# Side-chain replacements in a nanobody designed against GreA

The target was the bacterial transcription elongation factor GreA: MENKKQILLTEEGYKKIENELEFLKTVRRKEVAERIKVAISFGDISENAEYDEAKNEQAQLEERIIKLENMLRNAVIIDESNIDASVVMIGSIVKVKDLDYDEELEYTMVGAAEADPYEFKISNESPVGKALLGRKAGDIVEVQVPDGIAKFEILDIRRQSGGTK

The starting nanobody, numbered sequentially along its chain: QVQLVESGGGLVQPGGSLRLSCVDSRSTFKRADKNWYRQAPGKERELVAALQIYMPAEYADSVKGRFTISRDNAKNTVYLQMRDLKPEDTAVYYCNLRSRGDRSPAPWGQGTQVTVSS

Modelled complex:
Amino acid sequence: MENKKQILLTEEGYKKIENELEFLKTVRRKEVAERIKVAISFGDISENAEYDEAKNEQAQLEERIIKLENMLRNAVIIDESNIDASVVMIGSIVKVKDLDYDEELEYTMVGAAEADPYEFKISNESPVGKALLGRKAGDIVEVQVPDGIAKFEILDIRRQSGGTK
Amino acid sequence: QVQLVESGGGLVQPGGSLRLSCVDSRSTFKRADKNWYRQAPGKERELVAALQIYMPAEYADSVKGRFTISRDNAKNTVYLQMRDLKPEDTAVYYCNLRSRGDRSPAPWGQGTQVTVSS
């Protein structure tokens, strides 16, 4: 039996991907098609930077759509009611001390599709995220990262509140 | 006393290369997430490349394979090596460095102009 790679998502993450896909297919696709149509109708296509840019945008858009469709097709939504606060798992909020820089950080563990560095959402597939999975508060974790070895102390683990998405 | 200084922009022919530099002499440089953004006239500022602490570099789809972000901690400098430049890469490029755990908005530098002439 062959298993395709499953993409683990929170319920919020799945909905976010659904909303983005709908927007791309119902709004962005039409905008880019119109942009191409306009560029063709008024210009010499052989020297039309707007046409070239629009075609490149179209290609990127269609690639993004295919990627999101594949994510949804292969998605497995984690059961957030079963998140065990005693160990780090996807859906955990993990307070750590970065021992190299002597600073405290709070990460939300998510799947790769939900990763967002500006929101402190780290992927379970990132070096740090992988190393934190399955660990408990009080653990000191050494992580192989691109720049060498990083050290973290896990200070606290909690689950996301179940209130809203 | 301290500010982000982008440099290395200029006028280049399509297919050409440039290396942008961003210097931040603050002691927080090593622990900051490093980002390059660009803003073309009349468009929103967009993320081009990110080099987060402990993470592999990430790139916007439009520049993957052509741009490389890197850093030199000894010189407090983050770089954006741009190759195979295209007219659509014309923009003002900004670096933005945000320390982990700092909730304050990250300051913007002046930016450096990159113009790819046909």
């Amino acid at each position: 039996m062959e298993n395709k790679k499953q993409i683990l998502l929170t319920e919020e993450g799945y909905k976010k991907i659904e909303n983005e896909l709908e927007f791309l297919k119902t709004v962005r696709r039409k905008e880019v098609a119109e942009r191409i149509k306009v560029a063709i109708s008024f210009g010499d296509i052989s020297e039309n930077a707007e046409y070239d840019e629009a075609k490149n945008e179209q290609a990127q858009l269609e690639e993004r759509i295919i990627k999101l469709e594949n994510m949804l097709r292969n998605a497995v939504i984690i059961d957030e009611s079963n998140i065990d606060a005693s160990v780090v798992m996807i859906g955990s909020i993990v307070k750590v001390k970065d021992l190299d820089y002597d600073e405290e950080l709070e990460y939300t563990m998510v799947g790769a599709a939900e990763a967002d560095p500006y929101e402190f959402k780290i992927s379970n597939e990132s070096p740090v995220g992988k190393a934190l999975l399955g660990r408990k508060a009080g653990d000191i974790v050494e992580v192989q990262v691109p720049d060498g070895i990083a050290k973290f102390e896990i200070l606290d683990i909690r689950r996301q509140s179940g209130g809203t998405k | 006393q301290v500010q982000l200084v982008e440099s290395g922009g200029g006028l280049v022919q399509p297919g050409g290369s440039l290396r942008l530099s961003c210097v931040d002499s603050r002691s927080t440089f090593k622990r900051a997430d490093k980002n390059w953004y660009r803003q073309a006239p009349g468009k929103e500022r967009e993320l081009v490349a990110a080099l987060q602490i402990y993470m592999p570099a990430e790139y916007a789809d439009s520049v993957k394979g052509r741009f490389t972000i890197s850093r030199d901690n000894a010189k407090n400098t983050v770089y954006l090596q741009m190759r195979d430049l295209k007219p659509e890469d014309t923009a003002v490029y900004y670096c933005n460095l945000r320390s982990r755990g700092d909730r304050s908005p990250a300051p913007w530098g002046q930016g450096t102009q990159v113009t790819v002439s046909s």

All the structures and binding effects described here came from computation, not from measurement.

1. The first mutant carried lysine in place of both Arg31, in the binder's CDR1, and Ile53, in CDR2. Neither original residue had known partners, because the starting design could not be placed reliably on GreA. The pair was disfavored by the calculation. The mutant had no dependable placement either, so no contact explained the difference, and the starting design remained the incumbent, the best design so far.

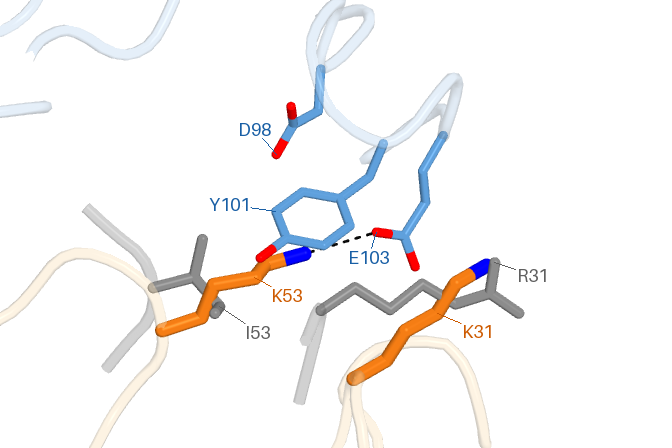
Lysine in place of binder Arg31 and Ile53 near target Asp98, Tyr101 and Glu103, with old side chains gray, new ones orange and target residues blue. Only one of the repeated predictions is pictured each time, with dashes for its possible hydrogen bonds; only those that persist from model to model count as bonds in the text.

2. Phenylalanine went in place of Tyr54 in CDR2, and serine in place of Gly101 in CDR3, two residues whose contacts were likewise unknown. Predicted binding was weaker. One replacement removed a hydroxyl and the other added one, but without a settled pose neither could be tied to the result. Both were dropped.

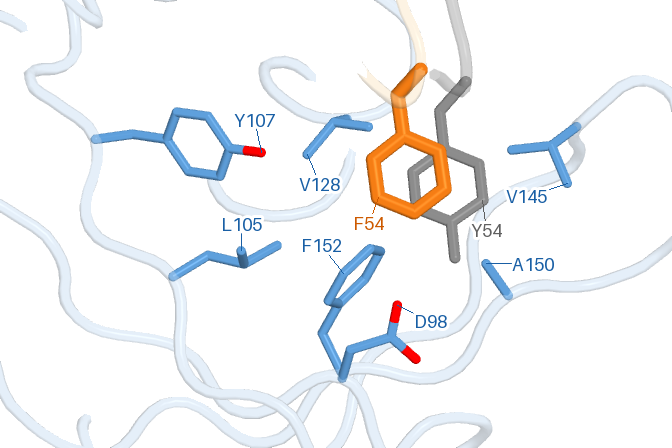
Phenylalanine in place of binder Tyr54, shown with target Asp98, Val145, Ala150 and Phe152.

3. Next came methionine in place of Asn35 in CDR1, together with tryptophan in place of Ile53, again with no established partners for the old residues. By the model, this mutant was less likely to bind. The larger, greasier side chains brought no definite pose, leaving the cause unclear and the incumbent unchanged.

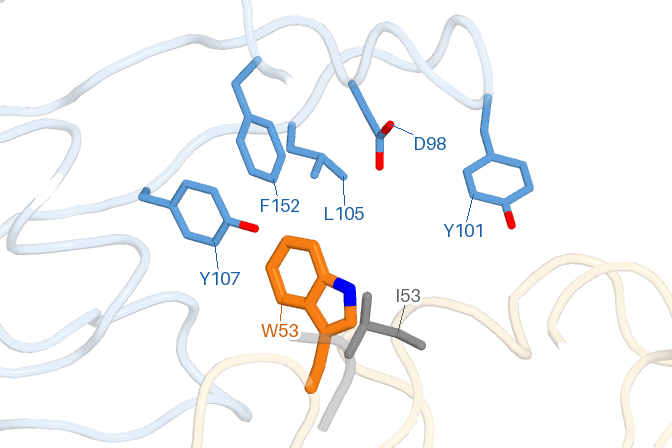
Tryptophan in place of binder Ile53, shown with target Asp98, Tyr101, Leu105 and Phe152.

4. This mutant had phenylalanine in place of Met55, a CDR2 residue with no contacts yet assigned. The modelled interaction got stronger, and the nanobody now took up a credible position on GreA, with Phe55 against target Ile122 and Val128. Methionine and phenylalanine are both hydrophobic, but a rigid ring offers a broad face and gives up less freedom on burial, which probably suited this nonpolar patch. The mutant became the incumbent.

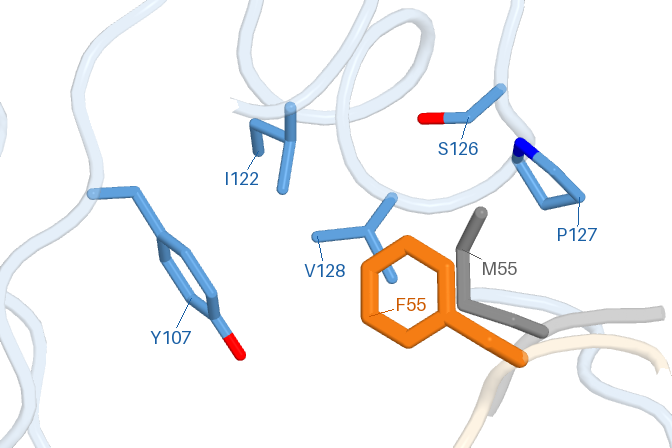
Phenylalanine in place of binder Met55, shown with target Tyr107, Ile122, Ser126 and Val128.

5. Isoleucine was tried in place of Tyr54. In the incumbent, that tyrosine hydrogen-bonded to target Asp98 and lay among target Asp98, Tyr101, Val145, Ala150 and Phe152. The mutant was predicted to bind far worse, and its pose became uncertain. The site mixes nonpolar walls with an acidic group, and isoleucine probably fell short because it offers neither a flat ring nor a side-chain hydrogen bond. Tyr54 stayed.

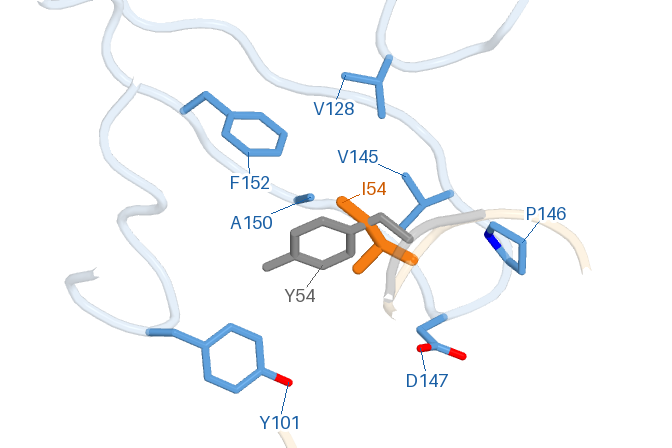
Isoleucine in place of binder Tyr54, laid onto the incumbent's pose among target Tyr101, Val145, Ala150 and Phe152.

6. Aspartate was put in place of Ile53, which only grazed target Tyr101. The calculation disfavored the replacement, and the mutant had no reliable placement. So light a contact hardly explained the loss. One possibility is that a carboxylate was unwelcome near an acidic part of GreA, although the earlier pairs containing lysine or tryptophan here had also lost ground. Isoleucine was retained.

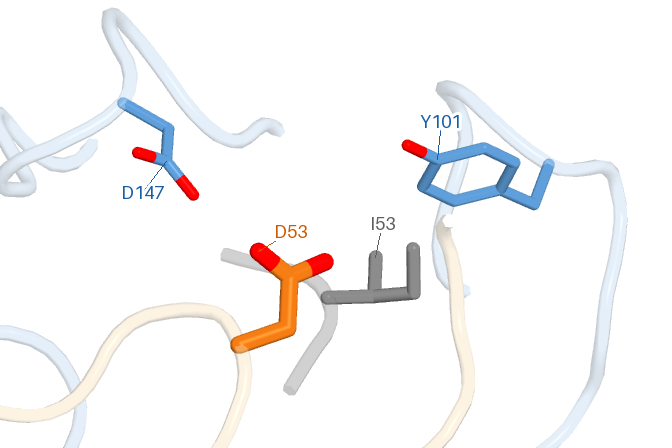
Aspartate in place of binder Ile53, shown with target Tyr101 and Asp147.

7. The replacement here was arginine in place of Ala50, a CDR2 residue that rested against target Tyr118. Predicted binding was stronger. Arg50 touched the same tyrosine, and two other binder residues joined it: Asp33 met Tyr118, while Gln52 both leaned on it and hydrogen-bonded to its backbone. The gain may therefore have come from the neighbours settling around Tyr118, more than from any need for a positive charge at position 50. Arg50 was carried forward.

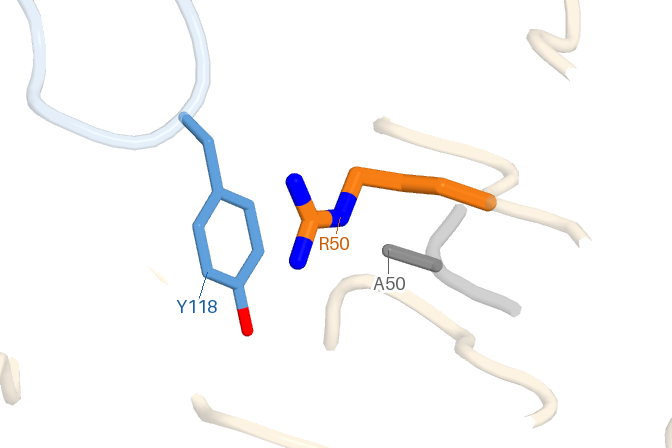
Arginine in place of binder Ala50, beside target Tyr118.

8. Phenylalanine in place of Arg31 was combined with arginine in place of Tyr54. Arg31 had lain along target Tyr101 and Glu103, forming a salt bridge with the latter, and Tyr54 had occupied its pocket beside target Asp98. The modelled interaction got much weaker, and no trustworthy pose remained. Phenylalanine cannot make the salt bridge, and a long, charged arginine may fit poorly against target Val145, Ala150 and Phe152. Either could have been responsible, and neither was kept.

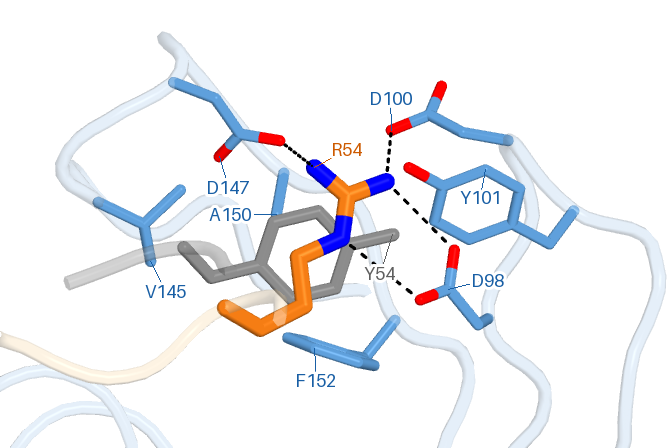
Arginine in place of binder Tyr54, shown with target Asp98, Val145, Asp147 and Phe152.

9. This mutant had phenylalanine in place of Asp33 in CDR1 and isoleucine in place of Phe55. In the incumbent, Asp33 touched target Tyr118 and Phe55 sat against target Pro117. It was far less likely to bind, by the model, and could not be positioned with confidence. A ring at 33 might have crowded Tyr118, or the branched isoleucine might have covered less surface than the ring at 55. The two effects could not be separated, and the incumbent stood.

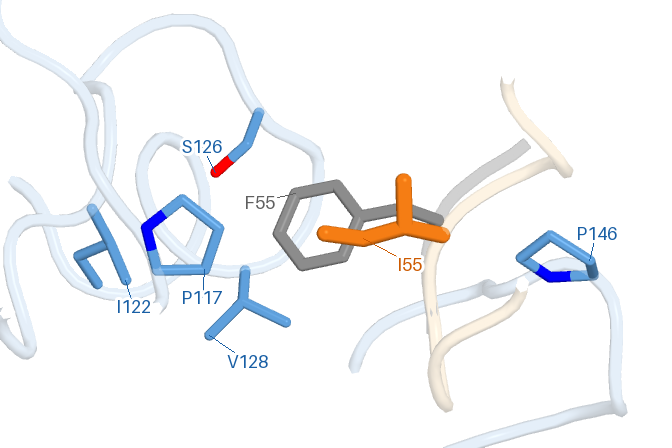
Isoleucine in place of binder Phe55, shown with target Pro117, Ile122, Val128 and Pro146.

10. Lysine was tried in place of the binder's Arg98, in CDR3. The arginine lay against target Tyr118, hydrogen-bonded to both its backbone and its side chain, and formed a salt bridge with target Glu119. The mutant was predicted to bind worse. Lys98 only brushed Tyr118, the salt bridge was gone, and binder Asn35 also lost its hydrogen bond to that tyrosine. Since the charge was unchanged, the likely difference was arginine's flat guanidinium group, which can donate hydrogen bonds in several directions while lying against a ring. Arg98 was retained.

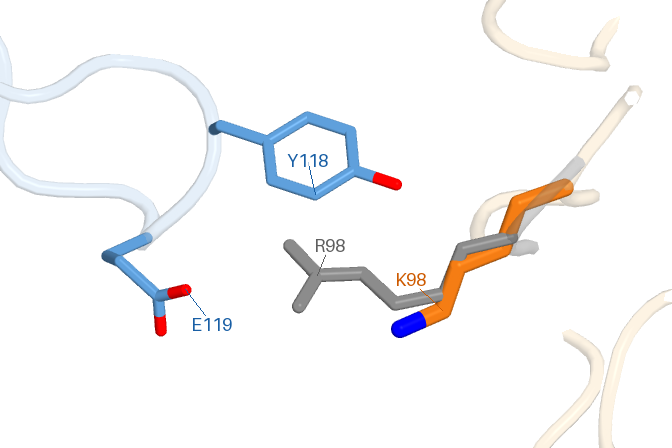
Lysine in place of binder Arg98, shown with target Tyr118 and Glu119.

11. Glutamine in place of Arg31 was paired with phenylalanine in place of Tyr54. The old residues supplied, respectively, the salt bridge to target Glu103 and the hydrogen bond to target Asp98, along with their surrounding close contacts. The calculation strongly disfavored this mutant, whose placement was no longer dependable. Both replacements roughly preserved shape while removing a partner for a target carboxylate. That suggested shape alone was insufficient at one or both positions, and the pair was discarded.

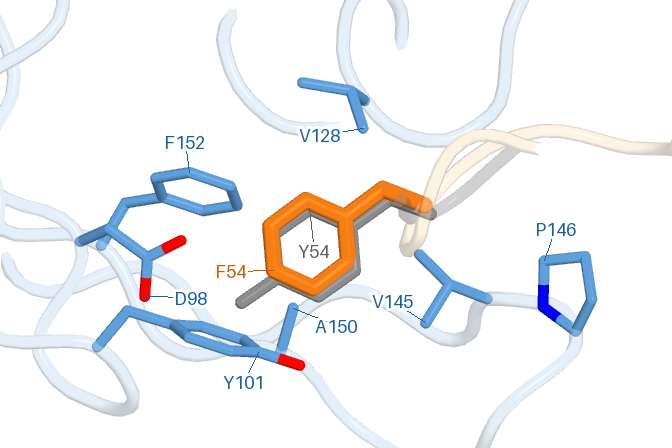
Phenylalanine in place of binder Tyr54, laid onto the incumbent's pose with target Asp98, Tyr101, Val145 and Phe152.

12. Threonine went in place of Arg50, which touched target Tyr118, and serine in place of Phe55, which touched target Pro117. Predicted binding was much weaker, with no well-defined pose. Losing the ring at 55 was a plausible cause, since that ring had first given the nanobody a definite position and serine offers little nonpolar surface. Threonine's share was unknown, however. The incumbent kept both residues.

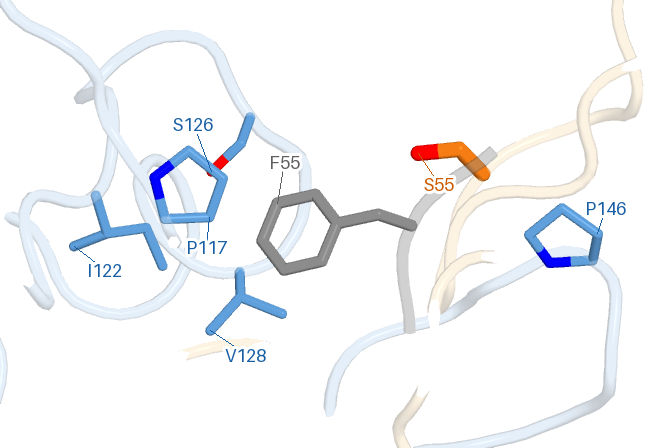
Serine in place of binder Phe55, shown with target Pro117, Ile122, Ser126 and Val128.

13. Valine was put in place of Tyr54, the residue hydrogen-bonded to target Asp98 and nestled among target Tyr101, Val145, Ala150 and Phe152. By the model, the mutant was much less likely to bind, and it lacked a reliable pose. Like isoleucine, valine is branched close to the backbone and has no polar tip. The repeated result suggested that hydrophobicity alone did not satisfy this pocket, and valine was not adopted.

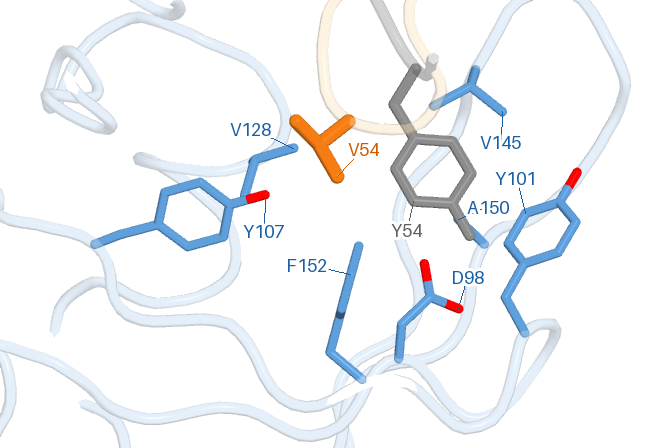
Valine in place of binder Tyr54, shown with target Asp98, Val145, Ala150 and Phe152.

14. This mutant combined histidine in place of Tyr54 with serine in place of Gly101. The tyrosine had its pocket and its hydrogen bond to target Asp98, while the glycine scarcely reached target Leu105. The pair was favored by the calculation. His54 kept the bond to Asp98 and the contacts with target Val145, Ala150 and Phe152, and though it no longer touched target Tyr101, it bonded to target Asp147 through both side chain and backbone. Ser101 met target Glu103 and hydrogen-bonded to it, while a salt bridge between binder Arg71 and target Asp147 disappeared. Histidine probably suited the pocket because, like tyrosine, it combines a flat ring with hydrogen bonding. Both replacements made new contacts, so neither earned sole credit, and both entered the incumbent.

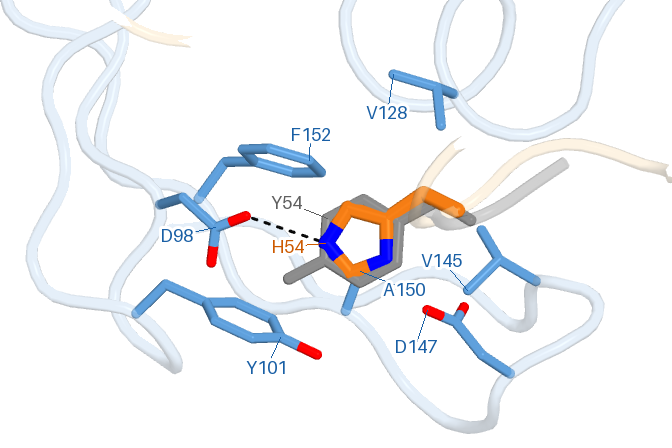
Histidine in place of binder Tyr54, shown with target Asp98, Val145, Asp147 and Phe152.

15. Isoleucine in place of Asp33 came with leucine in place of Gln52 in CDR2. Asp33 touched target Tyr118, and Gln52 lay against target Pro117 and Tyr118, hydrogen-bonding to the backbone of each. The modelled interaction got stronger. Ile33 still met Tyr118, and Leu52 still covered Pro117 and Tyr118, though without the hydrogen bonds. Elsewhere, binder Phe55 reached target Tyr107, binder Asn35 lost its hydrogen bond to Tyr118, and binder Glu58 came close to the like-charged target Asp116. Surrounding the proline and tyrosine rings with nonpolar side chains apparently outweighed those costs. The two replacements were carried forward together.

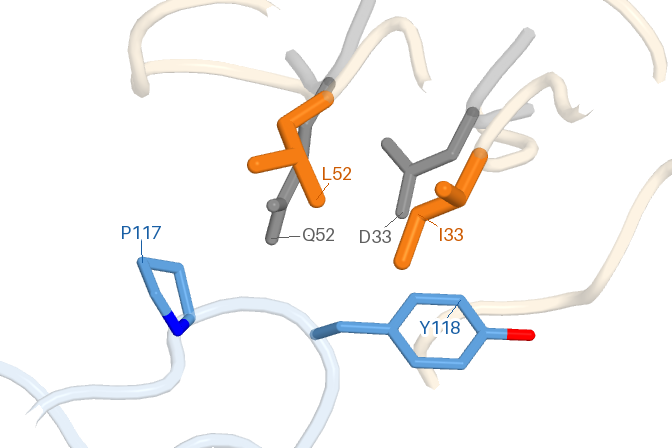
Leucine in place of binder Gln52 and isoleucine in place of binder Asp33, shown with target Pro117 and Tyr118.

16. Alanine was put in place of Arg50, which touched target Tyr118, and threonine in place of Asp102, a CDR3 residue with no lasting target contact. The mutant was predicted to bind better. Ala50 still touched Tyr118, and Thr102 made no persistent contact. Binder Asn35 now lay against Tyr118 and regained its hydrogen bond, and binder Ile33 reached target Phe120, while binder Arg100 ceased to lean on target Glu103. With Ile33 and Leu52 present, a small residue at 50 may have left more room around Tyr118. Removing a negative charge at 102 could also have helped near this acidic surface. Both replacements were kept.

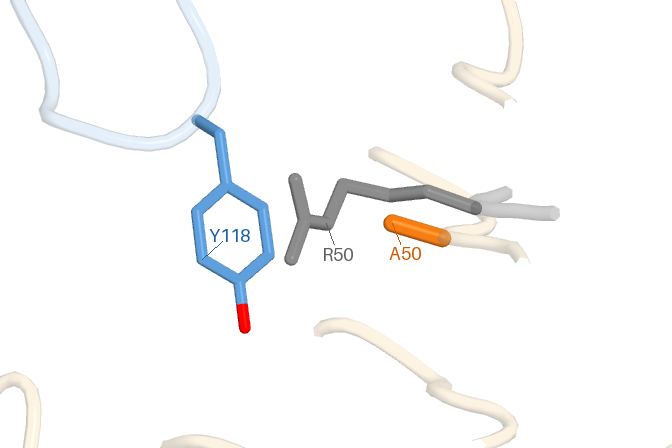
Alanine in place of binder Arg50, beside target Tyr118.

That last mutant was the best design overall: QVQLVESGGGLVQPGGSLRLSCVDSRSTFKRAIKNWYRQAPGKERELVAALLIHFPAEYADSVKGRFTISRDNAKNTVYLQMRDLKPEDTAVYYCNLRSRSTRSPAPWGQGTQVTVSS

It differed from the start by Ile33, Leu52, His54, Phe55, Ser101 and Thr102. It was predicted to bind far better, and its interface was modelled with confidence.

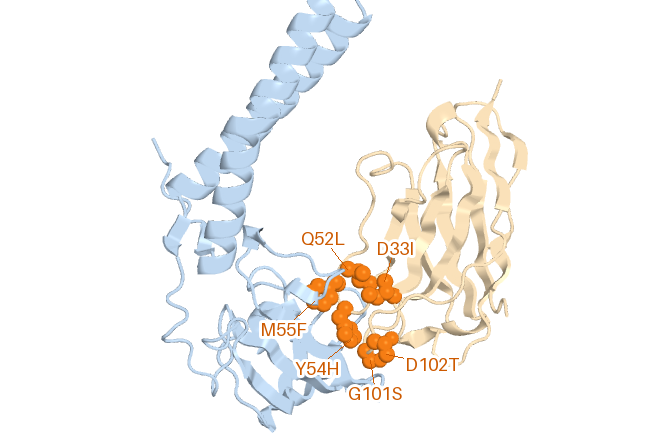
The whole final complex, with GreA pale blue, the nanobody pale orange and the side chains that differ from the start as orange spheres.

The predictions favored a binder that enclosed GreA's Tyr118. In the final design, binder Ile33, Leu47, Ala50 and Leu52 supplied nonpolar surface around it, and Asn35 added a hydrogen bond. Binder Arg98 held its backbone and paired with target Glu119, a job lysine did less well. Position 50 depended on its company: arginine was favored beside Asp33 and Gln52, whereas alanine served in the final setting.

In CDR2, the calculations favored phenylalanine at 55, against target Tyr107, Pro117, Ile122, Ser126 and Val128. At 54 they favored a ring able to hydrogen-bond, tyrosine or, alongside Ser101, histidine, lying against target Val145, Ala150 and Phe152 and reaching Asp98. The target's acidic edge was met by binder Arg31 and Ser101 at Glu103, and by binder Arg100, which formed salt bridges with Asp98 and Glu103 but was never varied.

The predictions argued against isoleucine or valine at 54, aspartate at 53 and lysine at 98. Mutants that gave up Arg31 or Phe55 were also disfavored, though each carried a second replacement. Binder Glu58 remained near target Asp116, a possible repulsion whose removal was never tested.